The target was signal peptidase I from Bacteria candidate phyla, and the chain modelled may be a single domain of it.

Target sequence: MRSTLPTGVEGGNASESRNAYQWLIGPFIPESTSDVRHTSDIELKWSEHAAGDARTEWSSDETATTMTLLISGSYDTEFEDGSVFEHRSLGDYVIWKPGVNHKWTVHEDSLILTIRWPSSWTPETSAHPIDA

Starting sequence of the binder, an 80-residue minibinder: MSEKAKKIIDYIEKKAKKGNEKALRDAVMMYYVYLNDAKEMYEVAKDKKARKEYLEDIKNFQKGHDRALKAYREYKKKQQ

Computed backbone of the complex, before any changes:
């Protein structure tokens, strides 16, 4: 199937990213799997969450800006000042800069697009655990 | 270990066997990313069977990360 597309072109179904821990784009996508989706410019997840899934402790990313965007379902993103962004309609999104603490709760089985930028990885960065 | 983790680890180990700086650096990065993904999936999942499988993935990704990081550091030391 994929051999029918031109060099440098790839199509598929995002649900197949389950086989790569939901990652669709990023530097950890093997070049042998896809040289199109292998890049350090961004990281992209096609996230599937069951109703009741929740990140109940504060979490942040030290280096990347993050967007989460609702494809289907329903979830909340909460920030330290008590504000809550309610994702209810297709396309509802929130973006936060590095260091912003957040937590989230999924109310229905949901499909969520997550994009993070930049994707900067070095062995020195990798030697220090990322706070989840 | 989950079937997806097995496939990921097989790829990373094949890459690391090339032994050059880029290959070792990439192996360290890949193990680190997947280790943290498995930890998050473990923390957020409610299903006990899923949690057990993620815990096993954490163990195997951690072993891989430790091994790759050691190999990378040894490579860099020889360059000095």
């Amino acid at each position: 199937m994929r051999s029918t597309l031109p060099t440098g072109v790839e199509g598929g179904n995002a649900s197949e990213s389950r086989n790569a821990y939901q990652w669709l784009i990023g530097p950890f996508i093997p070049e042998s799997t896809s040289d199109v989706r292998h890049t350090s410019d961004i990281e992209l997840k096609w996230s599937e969450h069951a109703a009741g899934d929740a990140r109940t402790e504060w979490s942040s990313d030290e280096t990347a800006t993050t967007m989460t965007l609702l494809i289907s379902g329903s979830y909340d993103t909460e920030f330290e000042d008590g504000s809550v962004f309610e994702h209810r309609s297709l396309g509802d999104y929130v973006i936060w800069k590095p260091g912003v603490n957040h937590k989230w709760t999924v109310h229905e089985d949901s499909l969520i697009l997550t994009i993070r930028w930049p994707s900067s990885w070095t062995p020195e960065t990798s030697a220090h655990p990322i706070d989840a | 270990m989950s079937e997806k983790a097995k496939k990921i680890i097989d790829y990373i180990e094949k890459k690391a066997k090339k032994g050059n700086e880029k290959a070792l650096r990439d192996a360290v990065m890949m193990y680190y990313v997947y280790l943290n993904d498995a930890k998050e999936m473990y923390e957020v999942a409610k299903d006990k069977k899923a949690r057990k499988e993620y815990l096993e993935d954490i163990k195997n990704f951690q072993k891989g990360h430790d091994r790759a990081l050691k190999a990378y550091r040894e490579y860099k030391k020889k360059q000095q």

The structures, contacts and binding outcomes described here were all computed, and none was measured.

The first step took the starting sequence as the parent sequence, the name used throughout for the best design at each point, and combined three edits on helix 2 of the binder, V28L + Y34L + E43D. As a variant of the parent sequence, the triple edit was predicted to be a weaker binder of the target, and it was not carried forward. In the parent, binder Tyr34 lay against target Tyr21 and Phe28 and hydrogen-bonded to the backbone of Phe28. Binder Glu43 formed a salt bridge with target Arg55, while binder Val28 made only marginal contact with target Pro123 and Ser126. The model did not place the edited binder reliably, so its new contacts could not be read. Leucine cannot form a side-chain hydrogen bond, which may have contributed through position 34, but the three edits were not separated.

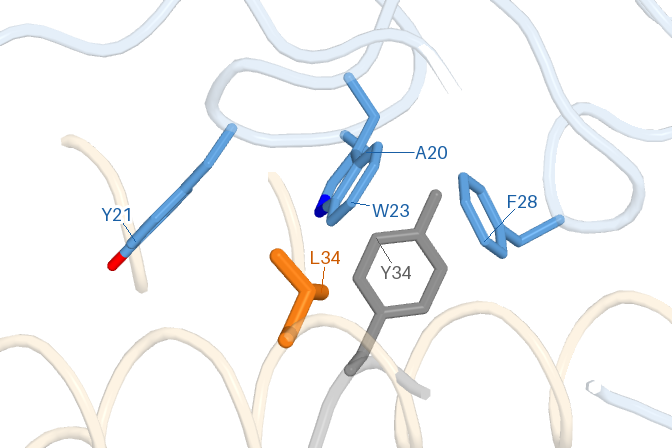
Close-up of Y34L, with the old side chain in gray, the new one in orange and target residues Ala20, Tyr21, Trp23 and Phe28 in blue. Here and below, any dashes link polar atoms that lie close in one sampled model; the text follows the consensus of the predictions, so the two can differ.

The second step combined V28Q on helix 2, A45G in the loop that follows it and F61H on helix 3. In this model, the edits appeared to leave the binder worse at binding the target, and the parent sequence stayed as it was. Gln28 held no steady contact with the target, and position 45 grazed target Asp53 before and after. The clearest change was at position 61, where the phenylalanine had packed on target Tyr21 and the histidine only brushed it. Packing of binder Tyr11 on target Pro30 and of binder Met30 on target Phe28 was also lost, and binder Glu43 came near target Glu57, which carries the same charge. Exchanging a greasy ring for a more polar one may have weakened the contact with Tyr21, although the blame could not be assigned to one edit.

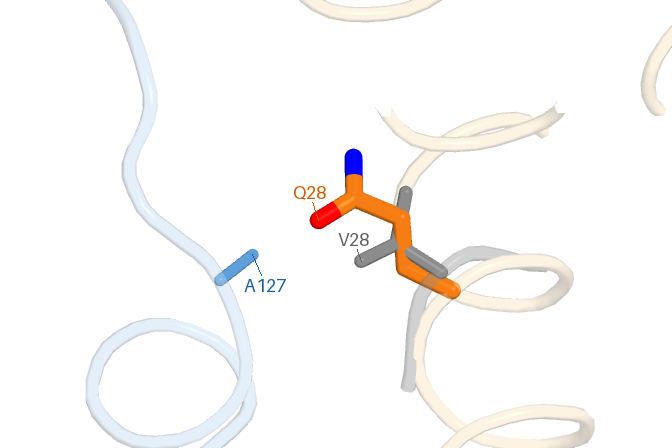
Close-up of V28Q, with the old binder laid onto the new pose and target residue Ala127 drawn.

The third step was a single edit in the middle of helix 2, V33W. If it were made, binding to the target would probably be untouched, according to the prediction, and the edit was not adopted. Val33 had packed on target Phe28 and Trp121, and Trp33 kept both and added target Trp23. Around it, binder Tyr11 and Lys15 gained hydrogen bonds to target Thr33 and Ser32, while Tyr11 lost its packing on target Pro30 and binder Met30 moved from target Phe28 to Pro30. The larger aromatic surface was perhaps offset by these rearrangements.

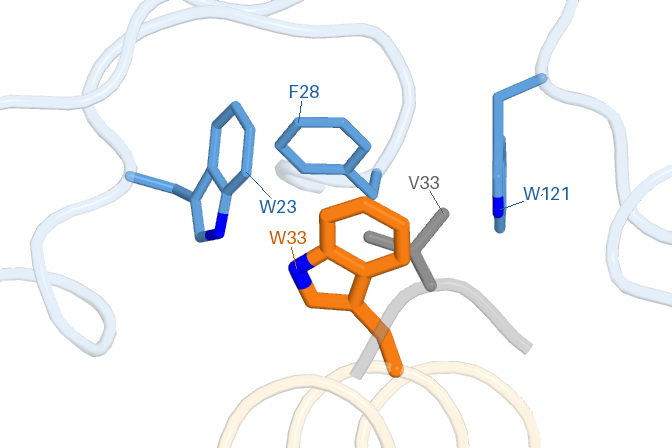
Close-up of V33W, with target residues Trp23, Phe28 and Trp121 drawn.

The fourth step changed helix 1, near the start of the binder, with K4Y. As a result of this edit, predicted affinity increased, and K4Y was carried into the parent sequence. Lys4 had lain against target Asn19 and Tyr21. Tyr4 kept both neighbors and also packed on target Ala20. Binder Ile8 moved from target Tyr21 to Pro30, and binder Val44 lost its packing on target Ala54 and Trp104. An aromatic ring offers more surface to target Tyr21 than a charged, flexible lysine does, which probably outweighed the losses at Val44.

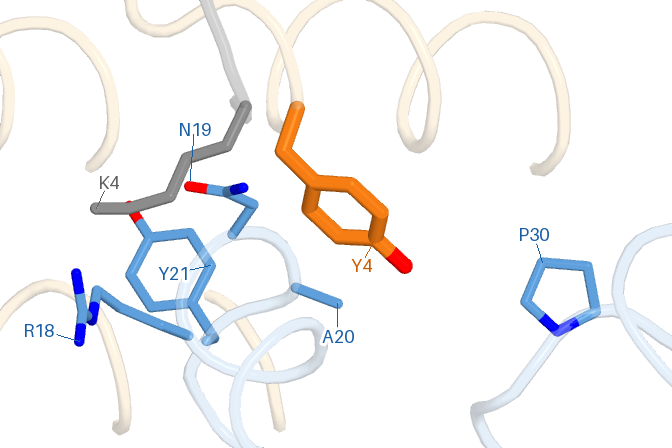
Close-up of K4Y, with target residues Arg18, Asn19, Ala20, Tyr21 and Pro30 drawn.

The fifth step placed the same kind of residue further along helix 1, with K15Y. The edit was expected to weaken binding, and the parent sequence kept its lysine. Lys15 had made no steady contact with the target, whereas Tyr15 hydrogen-bonded to target Ser32. The whole pose shifted: binder Met30 reached target Pro30, binder Met41 reached target His49 and binder Glu43 regained its salt bridge with target Arg55, while binder Ile8 left target Pro30. On paper these gains outnumbered the losses, so the contacts did not explain the result.

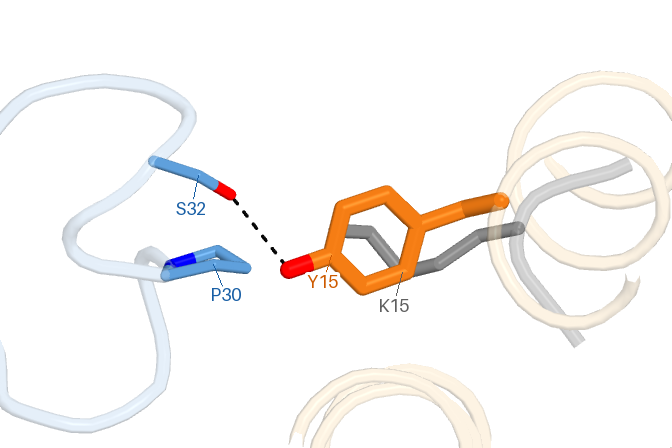
Close-up of K15Y, with the old binder laid onto the new pose and target residues Pro30 and Ser32 drawn.

The sixth step combined M41F and V44L, both on helix 2, with H65F on helix 3. It seemed that this variant would bind the target more strongly than the parent sequence, and all three edits were carried forward. Met41 had packed on target Tyr21; Phe41 did so too and added target Gln22. Position 44 rested on target Asp53 with either side chain. His65 had only grazed target Ser126 and His128, while Phe65 packed on target Ile130. The added hydrophobic surface at positions 41 and 65 was a plausible reason, but the edits were tested only together.

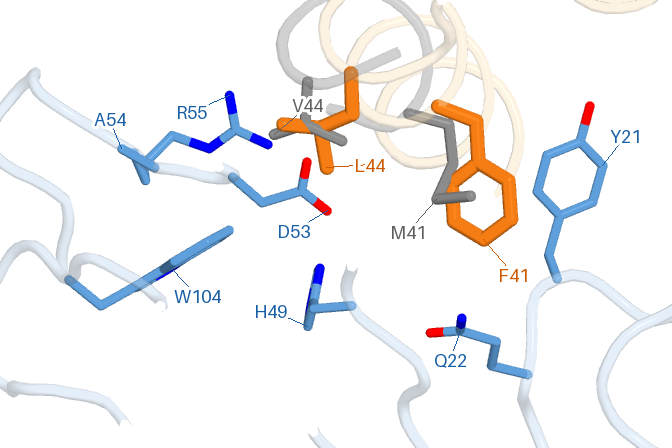
Close-up of V44L and M41F, with target residues Tyr21, Gln22, His49, Asp53, Ala54, Arg55 and Trp104 drawn.

The seventh step returned to helix 1 with Y4M. As a variant of the parent sequence, it was predicted to be a weaker binder of the target, and Tyr4 was retained. Met4 touched the same three target residues as the tyrosine, Asn19, Ala20 and Tyr21. Binder Tyr11 and Lys15 even gained a hydrogen bond and a salt bridge to target Glu31, but binder Ile8 left target Pro30 and binder Tyr54 lost its packing on target Tyr21. Since lysine had also been predicted to be poorer here, the site seemed to favor an aromatic ring over a flexible chain.

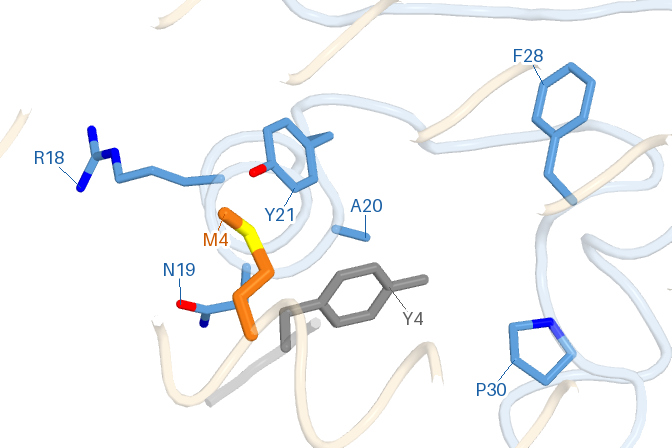
Close-up of Y4M, with target residues Arg18, Asn19, Ala20, Tyr21, Phe28 and Pro30 drawn.

The eighth step combined Y4A on helix 1 with E40Q and F41M on helix 2. In this model, the edits appeared to leave the binder far worse at binding the target, and none was adopted. Ala4 kept only target Asn19 and lost Ala20 and Tyr21. Glu40 had formed a salt bridge with target Arg55, which the uncharged Gln40 could only brush. Met41 still packed on target Tyr21 but no longer on Gln22. Lost ring surface and a lost charge pair were both likely contributors, in proportions that this step could not settle.

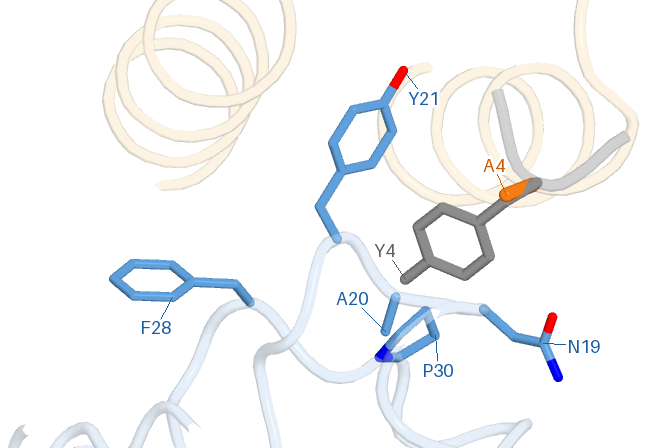
Close-up of Y4A, with target residues Asn19, Ala20, Tyr21, Phe28 and Pro30 drawn.

The ninth step was a single edit on helix 3, Y54Q. If it were made, binding would probably be untouched, by this prediction, and the parent sequence kept its tyrosine. Tyr54 had packed on target Tyr21, and Gln54 hydrogen-bonded to that same residue. One kind of contact appeared to have been exchanged for another of similar worth.

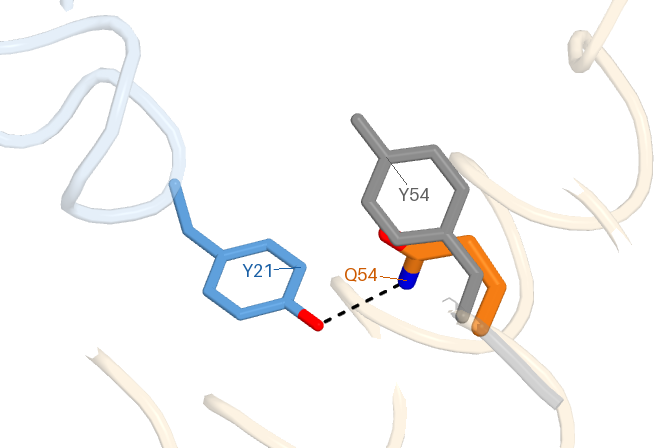
Close-up of Y54Q, with target residue Tyr21 drawn.

The tenth step changed helix 2 with Y32D. As a result of this edit, predicted affinity increased, and Asp32 entered the parent sequence. Tyr32 had packed on target Trp121 alone. Asp32 kept that contact, hydrogen-bonded to target Trp121, Ser126 and His128, and also hydrogen-bonded to the backbone of target Ala127 and His128. Binder Arg25 and Val28 lost their packing on target Pro123, and Arg25 its packing on Thr122. A small, negatively charged side chain probably suited this cluster of hydrogen-bonding groups better than a bulky ring.

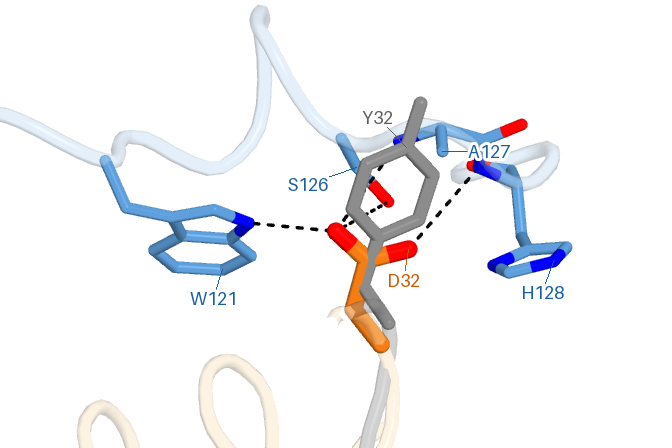
Close-up of Y32D, with target residues Trp121, Ser126, Ala127 and His128 drawn.

The eleventh step was A38Q, also on helix 2. It was expected to weaken binding greatly, and Ala38 was kept. Both the alanine and the glutamine packed on target Tyr21. With Gln38, however, binder Asp37 lost its packing on Tyr21, binder Tyr34 its packing on target Trp23, and binder Asp32 its packing on target Ala127. The longer side chain was probably too large for the space and disturbed its neighbors.

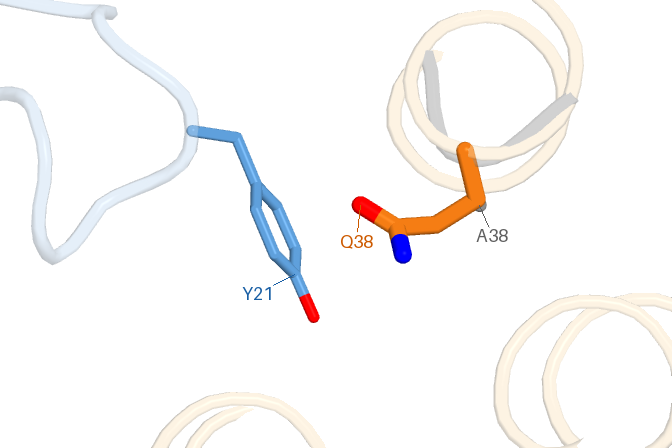
Close-up of A38Q, with target residue Tyr21 drawn.

The twelfth step combined three helix 2 edits, R25E + V33A + L44I. It seemed that this variant would bind the target less strongly than the parent sequence, which was left unchanged. Arg25 had hydrogen-bonded to the backbone of target Trp121; Glu25 instead packed on target Pro123. Val33 had packed on target Trp23 and Phe28, and Ala33 kept only Phe28. Ile44 held target Asp53 and added Trp104. Binder Asp32 also lost its hydrogen bond to the backbone of target His128. The lost hydrogen bond at position 25 and the smaller side chain at 33 may both have counted, but neither was isolated.

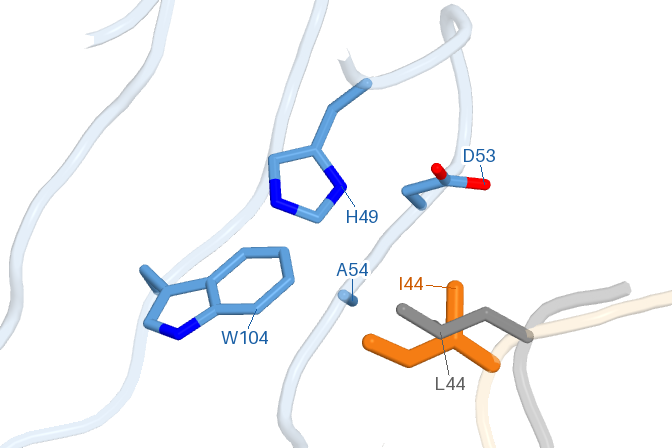
Close-up of L44I, with target residues His49, Asp53, Ala54 and Trp104 drawn.

The thirteenth step was R73K, near the end of helix 3. As a variant of the parent sequence, it was predicted to be an equally effective binder of the target, and it was not adopted. Arg73 had packed on target Ile130 and hydrogen-bonded to the backbone of Asp131, whereas Lys73 hydrogen-bonded to the backbone of Ile130. The positive charge was preserved, which may be why little changed.

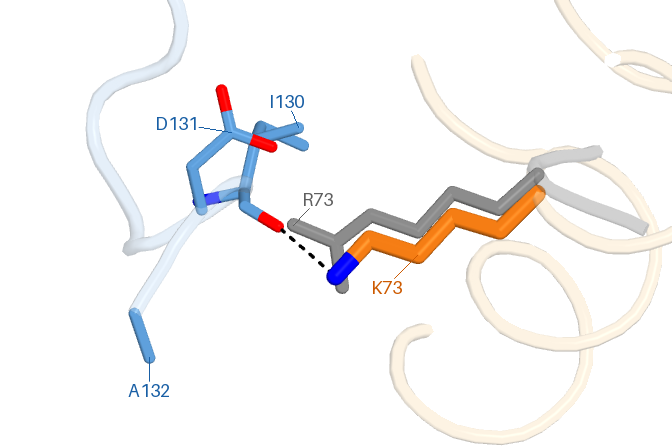
Close-up of R73K, with target residues Ile130, Asp131 and Ala132 drawn.

The fourteenth step paired two helix 2 edits, D37S + E43R. In this model, the pair appeared to leave the binder better at binding the target, and both edits were carried forward. Asp37 had packed on target Tyr21 and Trp23, hydrogen-bonded to Trp23 and formed a salt bridge with target Lys45. Ser37 kept the Tyr21 packing and the Trp23 hydrogen bond but gave up the salt bridge. Glu43 had made no steady contact, while Arg43 hydrogen-bonded to the backbone of target Ala54, despite lying near the like-charged Arg55. The new hydrogen bond was a possible source of the gain, but the contacts did not show clearly why it should outweigh the lost salt bridge.

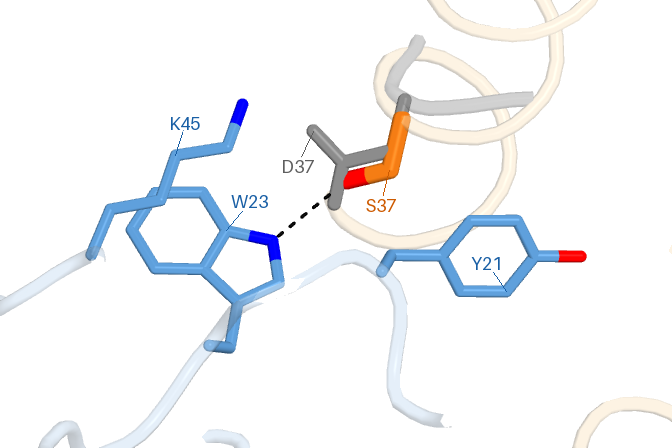
Close-up of D37S, with target residues Tyr21, Trp23 and Lys45 drawn.

The fifteenth step combined K15Y on helix 1 with R25F on helix 2. If both were made, binding would probably be compromised, according to the prediction, and the parent sequence stayed as it was. Neither Lys15 nor Tyr15 held a steady contact with the target here. Arg25 had packed on target Trp121 and hydrogen-bonded to its backbone; Phe25 packed on target Trp121, Thr122 and Pro123 but could not replace that hydrogen bond. This loss may have mattered, though K15Y had also been unfavorable alone in an earlier parent.

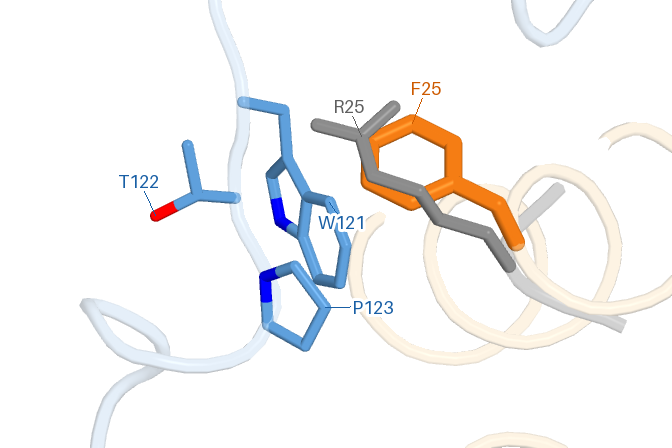
Close-up of R25F, with target residues Trp121, Thr122 and Pro123 drawn.

The sixteenth step combined K46H, in the loop after helix 2, with R73Y on helix 3. As a result of these edits, predicted affinity held, and neither was adopted. Lys46 had grazed target Ala51 and His46 grazed Ala50. Arg73 had no steady contact in this parent, and Tyr73 only brushed target Pro123. Both positions appeared to lie at the margin of the interface, where little was available to gain or lose.

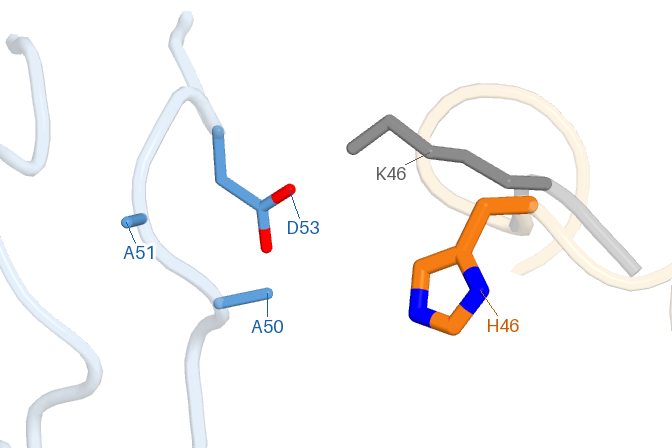
Close-up of K46H, with target residues Ala50, Ala51 and Asp53 drawn.

The best design overall was therefore the parent sequence left by the fourteenth step, which carried K4Y, Y32D, D37S, M41F, E43R, V44L and H65F and was predicted to bind far more strongly than the starting sequence.

Final sequence of the binder: MSEYAKKIIDYIEKKAKKGNEKALRDAVMMYDVYLNSAKEFYRLAKDKKARKEYLEDIKNFQKGFDRALKAYREYKKKQQ

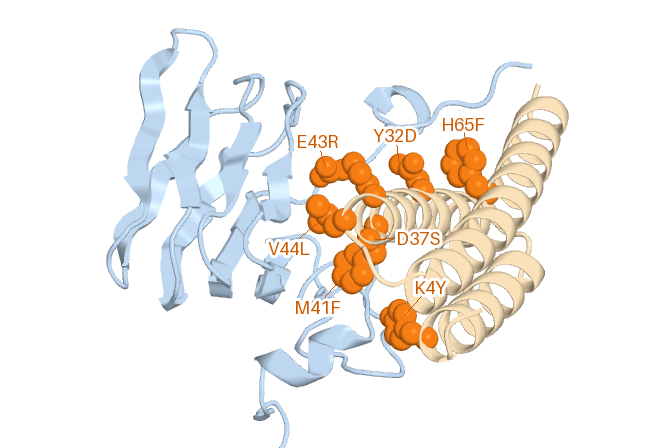
The whole final complex, with the target in pale blue, the binder in pale orange and the side chains that differ from the start shown as orange spheres.

Taken together, the predictions favored a binder that surrounds target Tyr21 with well-fitted, largely hydrophobic side chains and meets the stretch from Trp121 to His128 with polar ones. The best-supported preferences came from single edits. Position 4 favored tyrosine over lysine and methionine, position 32 favored a compact, acidic aspartate over tyrosine, and position 38 favored small alanine over glutamine. Position 15 favored lysine over tyrosine, for reasons the contacts did not reveal.

Other preferences were less certain because the edits came together. Phenylalanine at positions 41 and 65 and leucine at 44 arrived as a favorable set, as did serine at 37 with arginine at 43. Keeping Tyr34, Phe61, Arg25 and Glu40 was also favored, since each was replaced only within a combination predicted to be weaker. Positions 54 and 73 tolerated change, and position 33 accepted tryptophan as readily as valine. The main things to avoid, as far as these predictions go, were a longer side chain at position 38, loss of the aromatic ring at position 4, and the assumption that more contacts mean tighter binding, which K15Y contradicted.